# Nanobody substitutions against a CinA C-terminal domain-containing protein

The target is a CinA C-terminal domain-containing protein from Bacteroidota.

Target sequence: MKNYEHIGYCRNDWEKIAAIMIKRKETIAVAESVTAGLLQFCLSLTTNASKFFQGGITAFNLGQKARHLLVEPIQAETDNCVSEFTAAAMALEVCRMFSSQWGIGVTGYASPVPESRNAIFCYYAIVKNQCLIKKGKISFGKKIKDLLPQQYYTEAICTQLLRILHK

Starting nanobody, numbered sequentially: QVQLVETGGGLVQPGGSLRLSCTASGFTIRRYILTWYRQAPGKQRELVAVILGDDDKTNYTDSVRGRFTISRDNTKNMVYLQMNSLKPEDTAVYYCNVLHSGSWGQGTQVTVSS

Structure prediction before any mutation:
Amino acid sequence: MKNYEHIGYCRNDWEKIAAIMIKRKETIAVAESVTAGLLQFCLSLTTNASKFFQGGITAFNLGQKARHLLVEPIQAETDNCVSEFTAAAMALEVCRMFSSQWGIGVTGYASPVPESRNAIFCYYAIVKNQCLIKKGKISFGKKIKDLLPQQYYTEAICTQLLRILHK
Amino acid sequence: QVQLVETGGGLVQPGGSLRLSCTASGFTIRRYILTWYRQAPGKQRELVAVILGDDDKTNYTDSVRGRFTISRDNTKNMVYLQMNSLKPEDTAVYYCNVLHSGSWGQGTQVTVSS
């Protein structure tokens, strides 16, 4: 596709994020589970991405989150790695892994499952320099048309990050 | 330099209580994610409690839930761990830290024995 609008991707806000971070000489890395690399993909498409995007990791189960992102296994098992604490831990460690000032962690559900009582949502965290800047929960429901949960989460996180950067 | 110093450990009988304190210097603890860890002899260091930076939400490992309470005082730049209903298995060196920091202080020894 010549244009990513067919997959529900809006590029304009990611380009604004890129421009601001490049001007400030700041870098970002992302740790994903439920978004499955889509945050990394969106960041990679920006103009001059290599000047600010350090990289990312997708860790799709508890063992990989514990191994690579220092998520504590015993605590994470009780909520299936879906909590604000897990997202924050992922965001912190990805900063260290990729030597970035900013980190994003996201963990959640993209399909109805018994563990979530069939609810579809994620938790995310945005950190800067070891400080928790923002955390939240993004719920997905029938009112959201023409987007997969992963796309919706990625757009919502983009909006929050851009809002933080404009302050 | 960034420093976290733990105090308040000691010898206590089963069922007793202790309050651990952690004094931070070289930075302000506001917005940092703060933790208590412990390490028993011959075991790996384990997370005990965590407090988030902006809204002070807390979480605990299952073995201490309901008995231990993490808190902070941003104005005094201090972190606390209130430990109640102590058991022999709580015997360990306790460490305060910023989550995922690579640096550890000396810790404070807690010994629970009859």
């Amino acid at each position: 596709m010549k244009n990513y609008e067919h997959i529900g991707y809006c590029r304009n806000d990611w380009e604004k994020i890129a421009a601001i971070m490049i001007k400030r000489k700041e870098t970002i890395a992302v740790a994903e589970s439920v978004t499955a690399g889509l945050l990394q993909f969106c960041l990679s498409l920006t103009t001059n991405a290599s000047k600010f995007f350090q990289g990312g990791i997708t860790a799709f189960n508890l063992g990989q989150k514990a191994r690579h992102l220092l998520v504590e296994p015993i605590q994470a098992e009780t909520d299936n790695c879906v909590s604000e604490f897990t997202a924050a831990a992922m965001a912190l460690e990805v900063c260290r892994m990729f030597s970035s000032q900013w980190g994003i962690g996201v963990t959640g559900y993209a399909s109805p499952v018994p563990e979530s009582r069939n609810a579809i949502f994620c938790y995310y965290a945005i950190v800067k320099n070891q400080c928790l800047i923002k955390k939240g929960k993004i719920s997905f429901g029938k009112k959201i048309k023409d987007l997969l949960p992963q796309q919706y989460y990625t757009e919502a996180i983009c909006t929050q990050l851009l809002r933080i950067l404009h302050k | 330099q960034v420093q976290l110093v733990e105090t308040g450990g000691g010898l206590v009988q089963p069922g007793g209580s202790l309050r651990l304190s952690c004094t931070a210097s070289g930075f302000t603890i506001r917005r940092y994610i703060l933790t208590w860890y412990r390490q028993a002899p011959g075991k790996q260091r384990e997370l005990v409690a965590v407090i988030l930076g902006d809204d002070d939400k807390t979480n605990y490992t299952d073995s201490v839930r309901g008995r231990f309470t993490i808190s902070r005082d941003n104005t005094k730049n201090m972190v606390y761990l209130q430990m109640n209903s102590l058991k022999p298995e709580d015997t360990a060196v306790y460490y305060c830290n910023v989550l995922h920091s690579g640096s550890w202080g000396q810790g404070t020894q807690v010994t629970v024995s009859s």

Nothing here is measured in an experiment: both structures and binding effects are computed predictions.

## CDR2 and its neighbors

Design 1 puts glutamine in place of binder Asn59, which hydrogen-bonds to target Gln75 and rests against Phe85. Would dropping it mean missing a better predicted binder?

Prediction: No, binding declines. Gln59 keeps both contacts and also leans on target Gln75, so the contacts do not explain the loss.

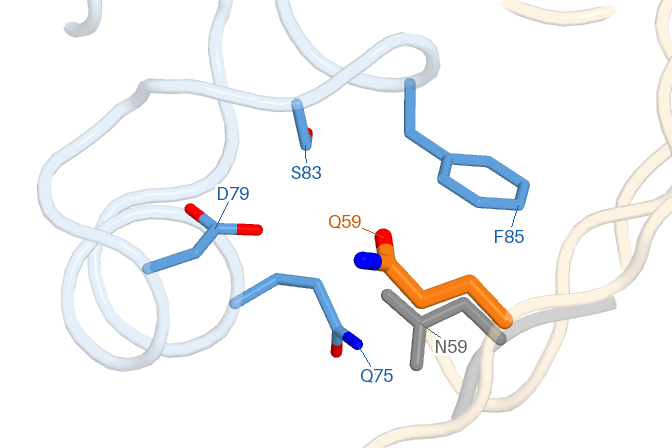
Glutamine (orange) replaces binder Asn59 (gray) near target Gln75 and Phe85 (blue). These views use one predicted model apiece and draw its polar contacts as dashes; a bond that most other predictions lack is treated as absent in the text.

Design 2 puts glutamine in place of binder Lys57, which forms a salt bridge with target Glu84 near the like-charged Lys135. Do we lose predicted affinity?

Prediction: Yes, it falls sharply, and no reliable pose emerges. Neutral glutamine cannot form the salt bridge, which probably outweighs any relief from repulsion.

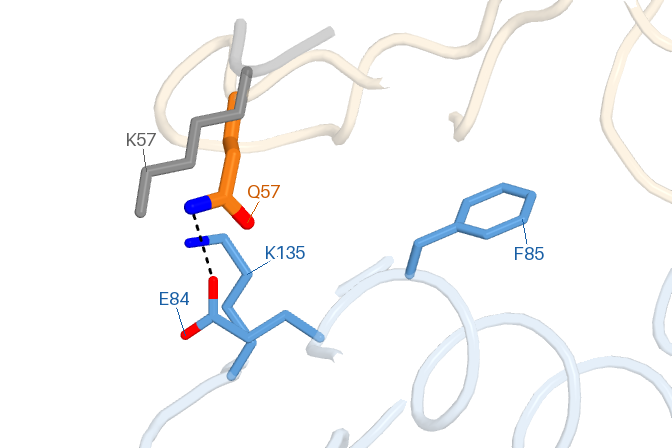
Glutamine replaces binder Lys57 near target Glu84 and Lys135.

Design 3 puts valine in place of binder Ile33 and glutamate in place of Gly53. Ile33 contacts target Leu92 and Leu132, and the glycine grazes the latter. True or false: this should outperform the incumbent, the best design so far.

Prediction: False, it falls far short and cannot be placed confidently. Shorter hydrophobic reach or a charge beside a leucine could be responsible.

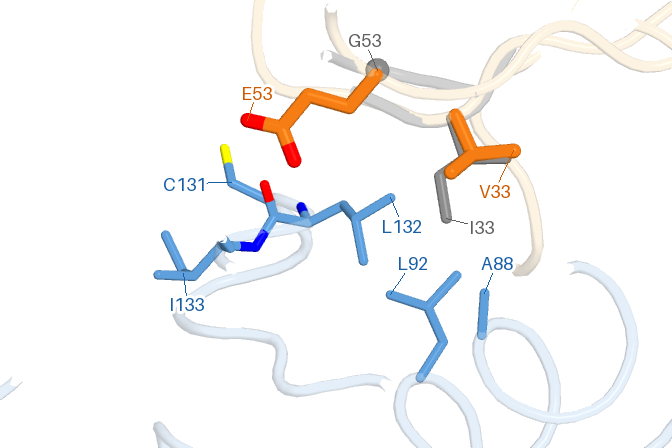
Valine and glutamate replace binder Ile33 and Gly53, overlaid on the earlier pose near target Leu92 and Leu132.

## CDR3 and the hydrophobic surface

Design 4 puts tyrosine in place of binder His100, which touches target Leu70 and Ala89 and hydrogen-bonds to the Leu70 backbone. Does this undermine the incumbent's modelled binding?

Prediction: Yes, severely, leaving no dependable pose. The larger ring may be unable to fit while preserving the hydrogen bond.

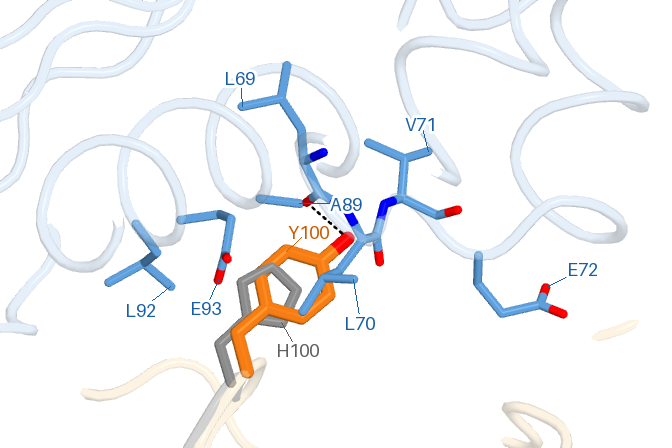
Tyrosine replaces binder His100 near target Leu70, Ala89 and Glu93.

Design 5 puts methionine in place of binder Leu99, which lies against target Ala89 and Leu92. Is expected binding better, worse or the same?

Prediction: Better, and Met99 is carried forward. It touches the same helical residues, and its flexible, unbranched chain may follow their nonpolar surface more closely.

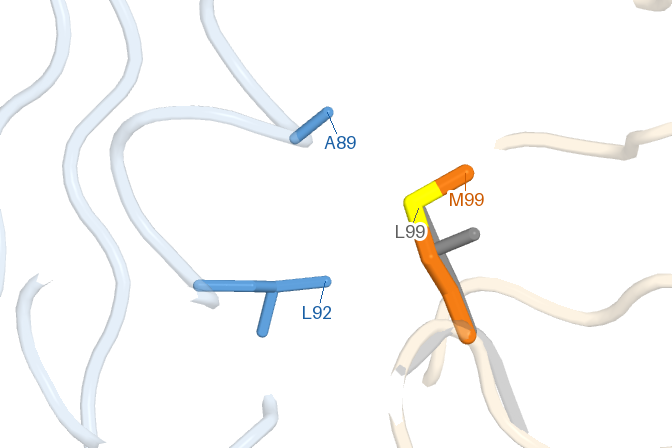
Methionine replaces binder Leu99 beside target Ala89 and Leu92.

Design 6 puts phenylalanine in place of binder Leu52, which nestles among target Glu84, Phe85, Leu132 and Lys135. Would discarding it cost us a better predicted binder?

Prediction: No, binding declines steeply. Phe52 keeps those neighbors, but contacts change elsewhere. Binder Leu47 and Met99 gain target Phe85, and the methionine also reaches target Ala88. Binder Ile33 loses target Leu92, while binder Tyr37 and Leu47 lose target Glu72. In this background, accommodating the ring seems to disturb the wider fit.

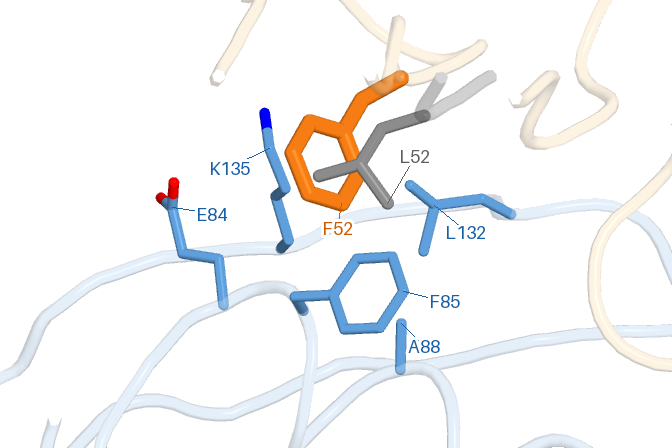
Phenylalanine replaces binder Leu52 among target Glu84, Phe85, Leu132 and Lys135.

## CDR1 and the target strand

Design 7 puts threonine in place of binder Arg30 and lysine in place of Arg31. The first arginine brushes target Cys131; the second rests on it and pairs backbones with target Leu132. Does predicted affinity suffer?

Prediction: Yes, greatly, and the pose becomes uncertain. Lysine could make the same backbone hydrogen bond, so at least one arginine side chain probably matters, though which is unclear.

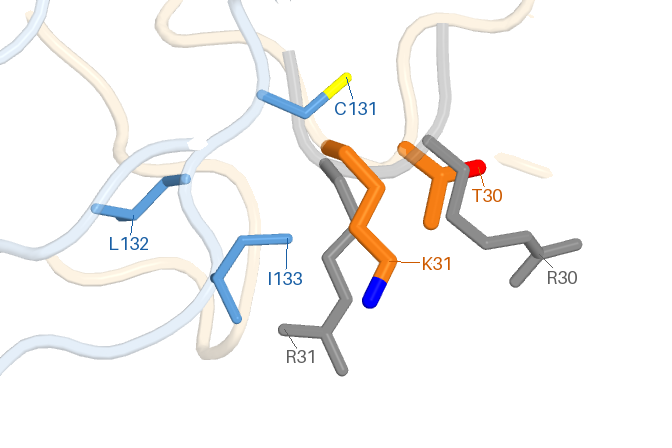
Threonine and lysine replace binder Arg30 and Arg31 near target Cys131 and Leu132.

Design 8 puts arginine in place of binder Tyr32, which lies against target Gln130 and Cys131. True or false: its computed binding beats the incumbent's.

Prediction: True, and Arg32 joins Met99 in the incumbent. A hydrogen bond to target Gln130 replaces the ring's packing, suggesting that a long hydrogen-bond donor suits this loop residue.

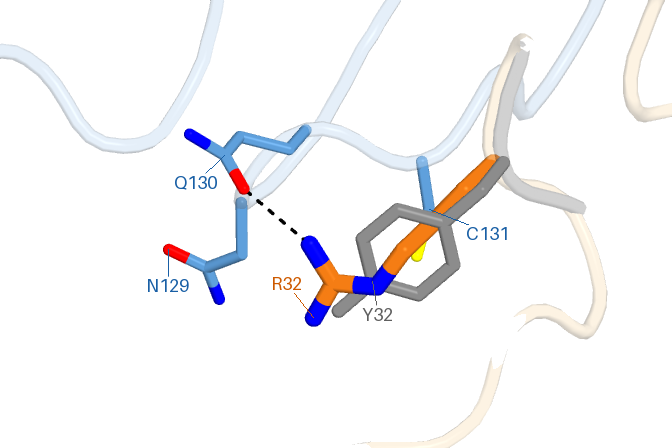
Arginine replaces binder Tyr32 near target Gln130 and Cys131.

## CDR2 between helix and strand

Design 9 puts tyrosine in place of binder Asp54, which touches target Leu132 and forms a salt bridge with Lys135. Does this weaken the incumbent's predicted hold?

Prediction: Yes, by a wide margin, with no trustworthy pose. Lost charge pairing and added bulk are both plausible causes.

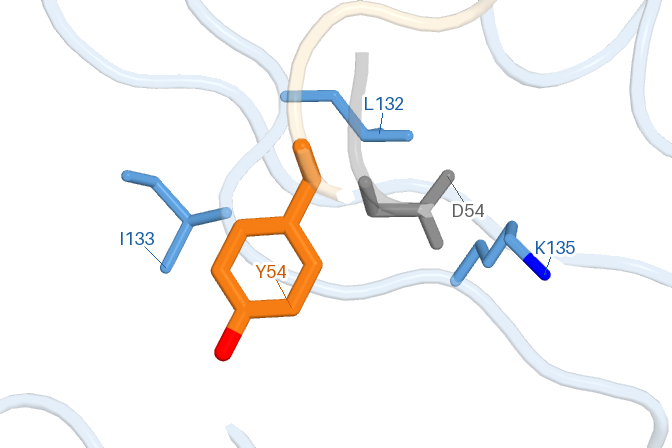
Tyrosine replaces binder Asp54 near target Leu132 and Lys135.

Design 10 puts asparagine in place of binder Val50, which sits against target Phe85. Is modelled binding better, worse or unchanged?

Prediction: Far worse, and no convincing complex forms. A polar amide probably gives up favorable contacts with water and gains little from the aromatic ring.

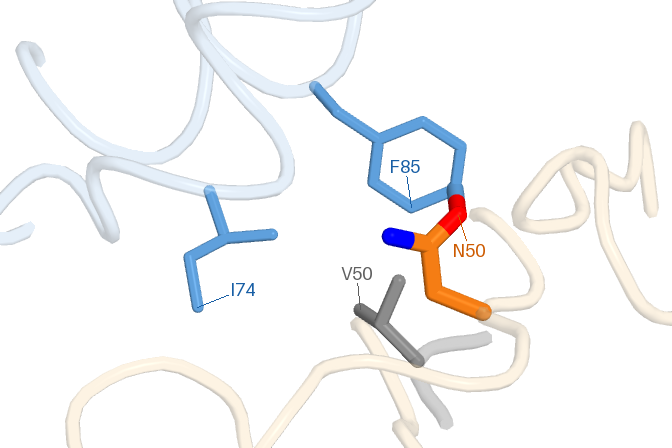
Asparagine replaces binder Val50 near target Ile74 and Phe85.

Design 11 puts tyrosine in place of binder Gly53 and isoleucine in place of Thr58. The original residues only graze target Leu132 and Phe85, respectively. Would leaving it out mean overlooking a predicted improvement?

Prediction: No, binding drops heavily and the pose is unresolved. Tyrosine may crowd the space at position 53, but its effect cannot be separated from the isoleucine's.

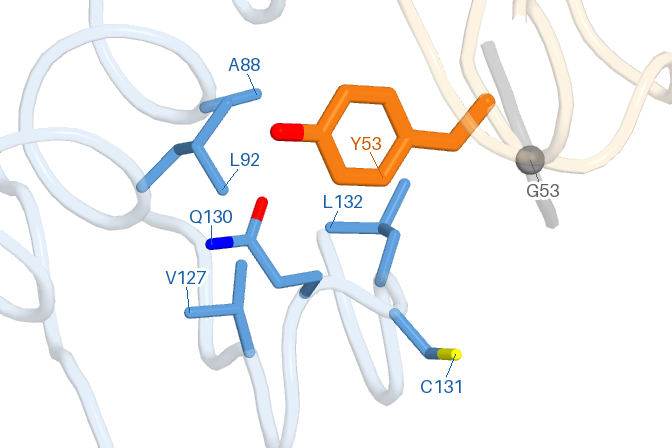
Tyrosine replaces binder Gly53 near target Leu92 and Leu132.

## CDR3 and CDR2 along the helix

Design 12 puts aspartate in place of binder Gly102, which has no consistent contact with the target. Do we give up predicted affinity?

Prediction: No, it stays about the same, and the incumbent keeps Gly102. Asp102 forms a salt bridge with target Arg96, but the cost of shedding water may cancel the attraction.

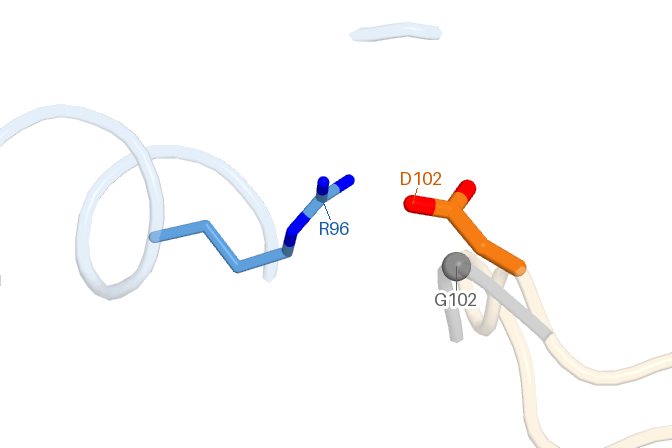
Aspartate replaces binder Gly102 near target Arg96.

Design 13 puts phenylalanine in place of binder Leu52 and glycine in place of His100. The leucine contacts target Glu84, Phe85, Leu132 and Lys135. The histidine touches target Leu70 and Ala89, with hydrogen bonds to Leu70, Glu93 and Arg96. True or false: the pair should outperform the incumbent.

Prediction: True, and both substitutions are carried forward. Phe52 keeps the same neighbors, while Gly100 only skims target Leu92, Arg96 and Gln130. The pose shifts: binder Arg32 bonds to the target Gln130 backbone, and binder Thr35 and Gln44 meet target Phe85 and Ile74, respectively. Binder Ile33 loses target Leu92, and binder Tyr37 loses target Glu72.

Phenylalanine alone fares badly in design 6, so glycine may let the nanobody settle into a pose that suits the ring. However, Arg32 is also new since then, and Gly100 is not tested alone.

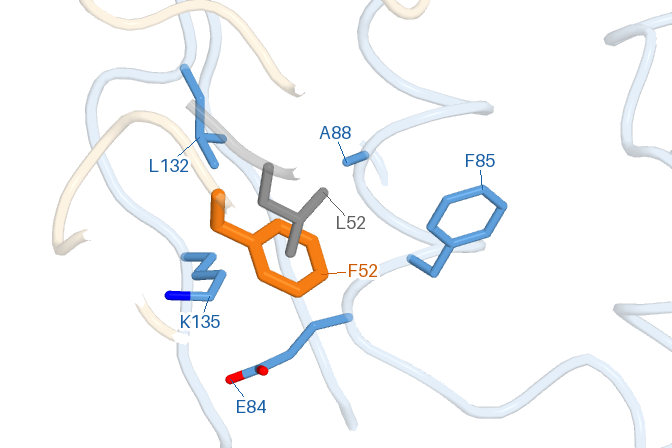
Phenylalanine replaces binder Leu52 beside target Glu84, Phe85, Leu132 and Lys135.

## CDR2 around target Phe85 and Leu132

Design 14 puts leucine in place of binder Val50, a neighbor of target Phe85. Does this erode the incumbent's expected binding?

Prediction: Yes, badly. Leu50 still meets target Phe85, as binder Ile33 now does, while binder Asp54 loses target Lys134. These modest changes hardly explain the drop, though the site may be sized for valine.

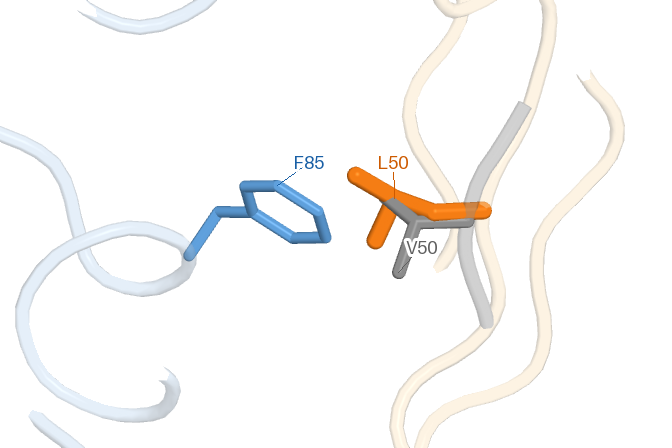
Leucine replaces binder Val50 beside target Phe85.

Design 15 puts isoleucine in place of binder Gly53, which lightly touches target Leu132. Is computed binding stronger, weaker or the same?

Prediction: Much weaker. The nanobody adopts a different pose, with Ile53 against target Leu70. The incumbent's arrangement probably needs glycine's small size or backbone freedom.

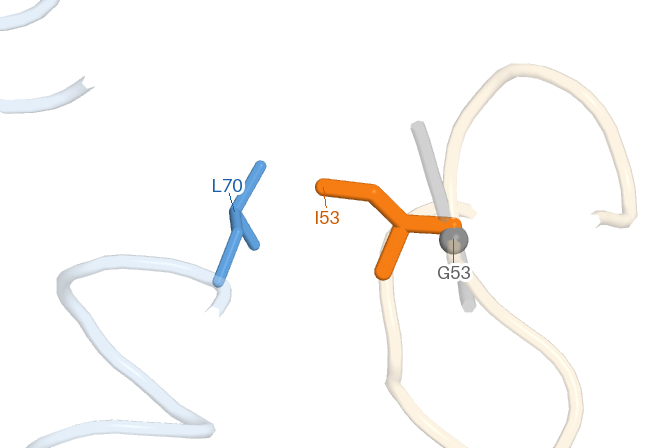
Isoleucine replaces binder Gly53 near target Leu70, with the old binder overlaid on the new pose.

Design 16 puts tryptophan in place of binder Phe52, which sits among target Glu84, Phe85, Leu132 and Lys135. Would skipping it mean missing a better predicted binder?

Prediction: No, binding declines. Trp52 retains these contacts, but binder Lys57 loses its salt bridge to target Glu84 and its contact with Lys135. The larger ring may nudge Lys57 aside.

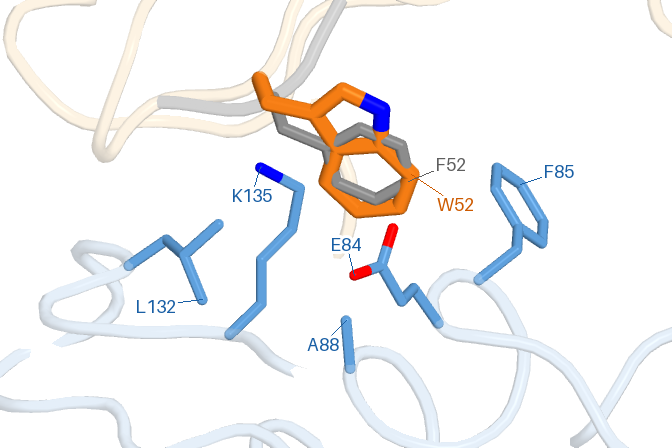
Tryptophan replaces binder Phe52 among target Glu84, Phe85, Leu132 and Lys135.

Design 17 puts serine in place of binder Gly53 and threonine in place of Asp54. The glycine grazes target Leu132. The aspartate contacts target Leu132, Lys134 and Lys135, holding the last through a salt bridge and a hydrogen bond to its backbone. Do we lose modelled affinity?

Prediction: Yes, a great deal. Ser53 makes no lasting contact, Thr54 keeps only target Leu132, and binder Lys57 loses target Lys135. Losing the charge, the glycine or both could account for this.

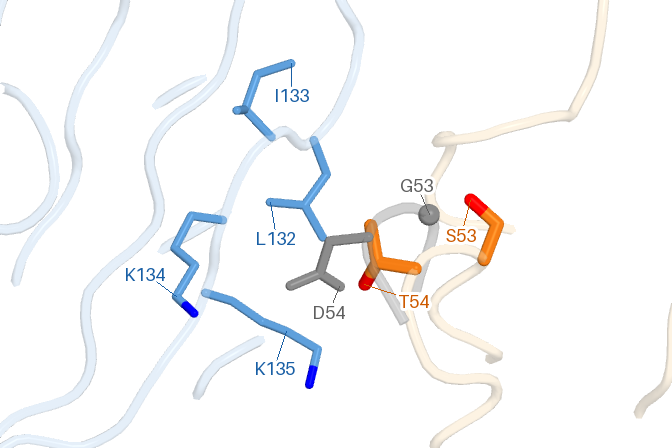
Serine and threonine replace binder Gly53 and Asp54 near target Leu132, Lys134 and Lys135.

## What this target wants

Design 13 is the best overall, predicted to bind far better than the start, with a confidently modelled interface. It carries Arg32, Phe52, Met99 and Gly100.

Final sequence: QVQLVETGGGLVQPGGSLRLSCTASGFTIRRRILTWYRQAPGKQRELVAVIFGDDDKTNYTDSVRGRFTISRDNTKNMVYLQMNSLKPEDTAVYYCNVMGSGSWGQGTQVTVSS

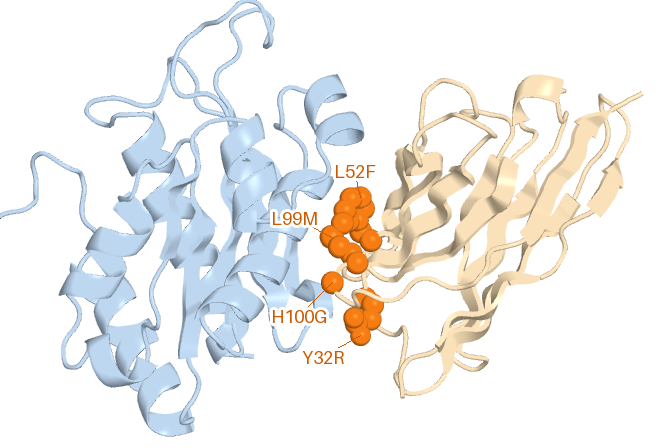
The final complex shows the target in pale blue and the binder in pale orange, with side chains that differ from the start as orange spheres.

The predictions favor a closely fitted hydrophobic center: compact Val50 against target Phe85, Ile33 against target Leu132, and flexible Met99 along the target helix from Phe85 to Leu92. Binder Phe52 spans helix and strand, but is favored only in the design that also has Gly100 and Arg32.

Around this center, they favor complementary polar groups: acidic Asp54 and Asp55 for target Lys135, basic Lys57 for target Glu84, and Arg32 as a hydrogen-bond donor to target Gln130. Binder Arg31 pairs backbones with target Leu132, and binder position 53 is best left as glycine.

They disfavor removing the binder's charge at 54 or 57, a polar or longer side chain at 50, tryptophan at 52, glutamine at 59 and tyrosine at 100. An extra contact, such as the salt bridge from binder position 102, does not by itself ensure a predicted gain.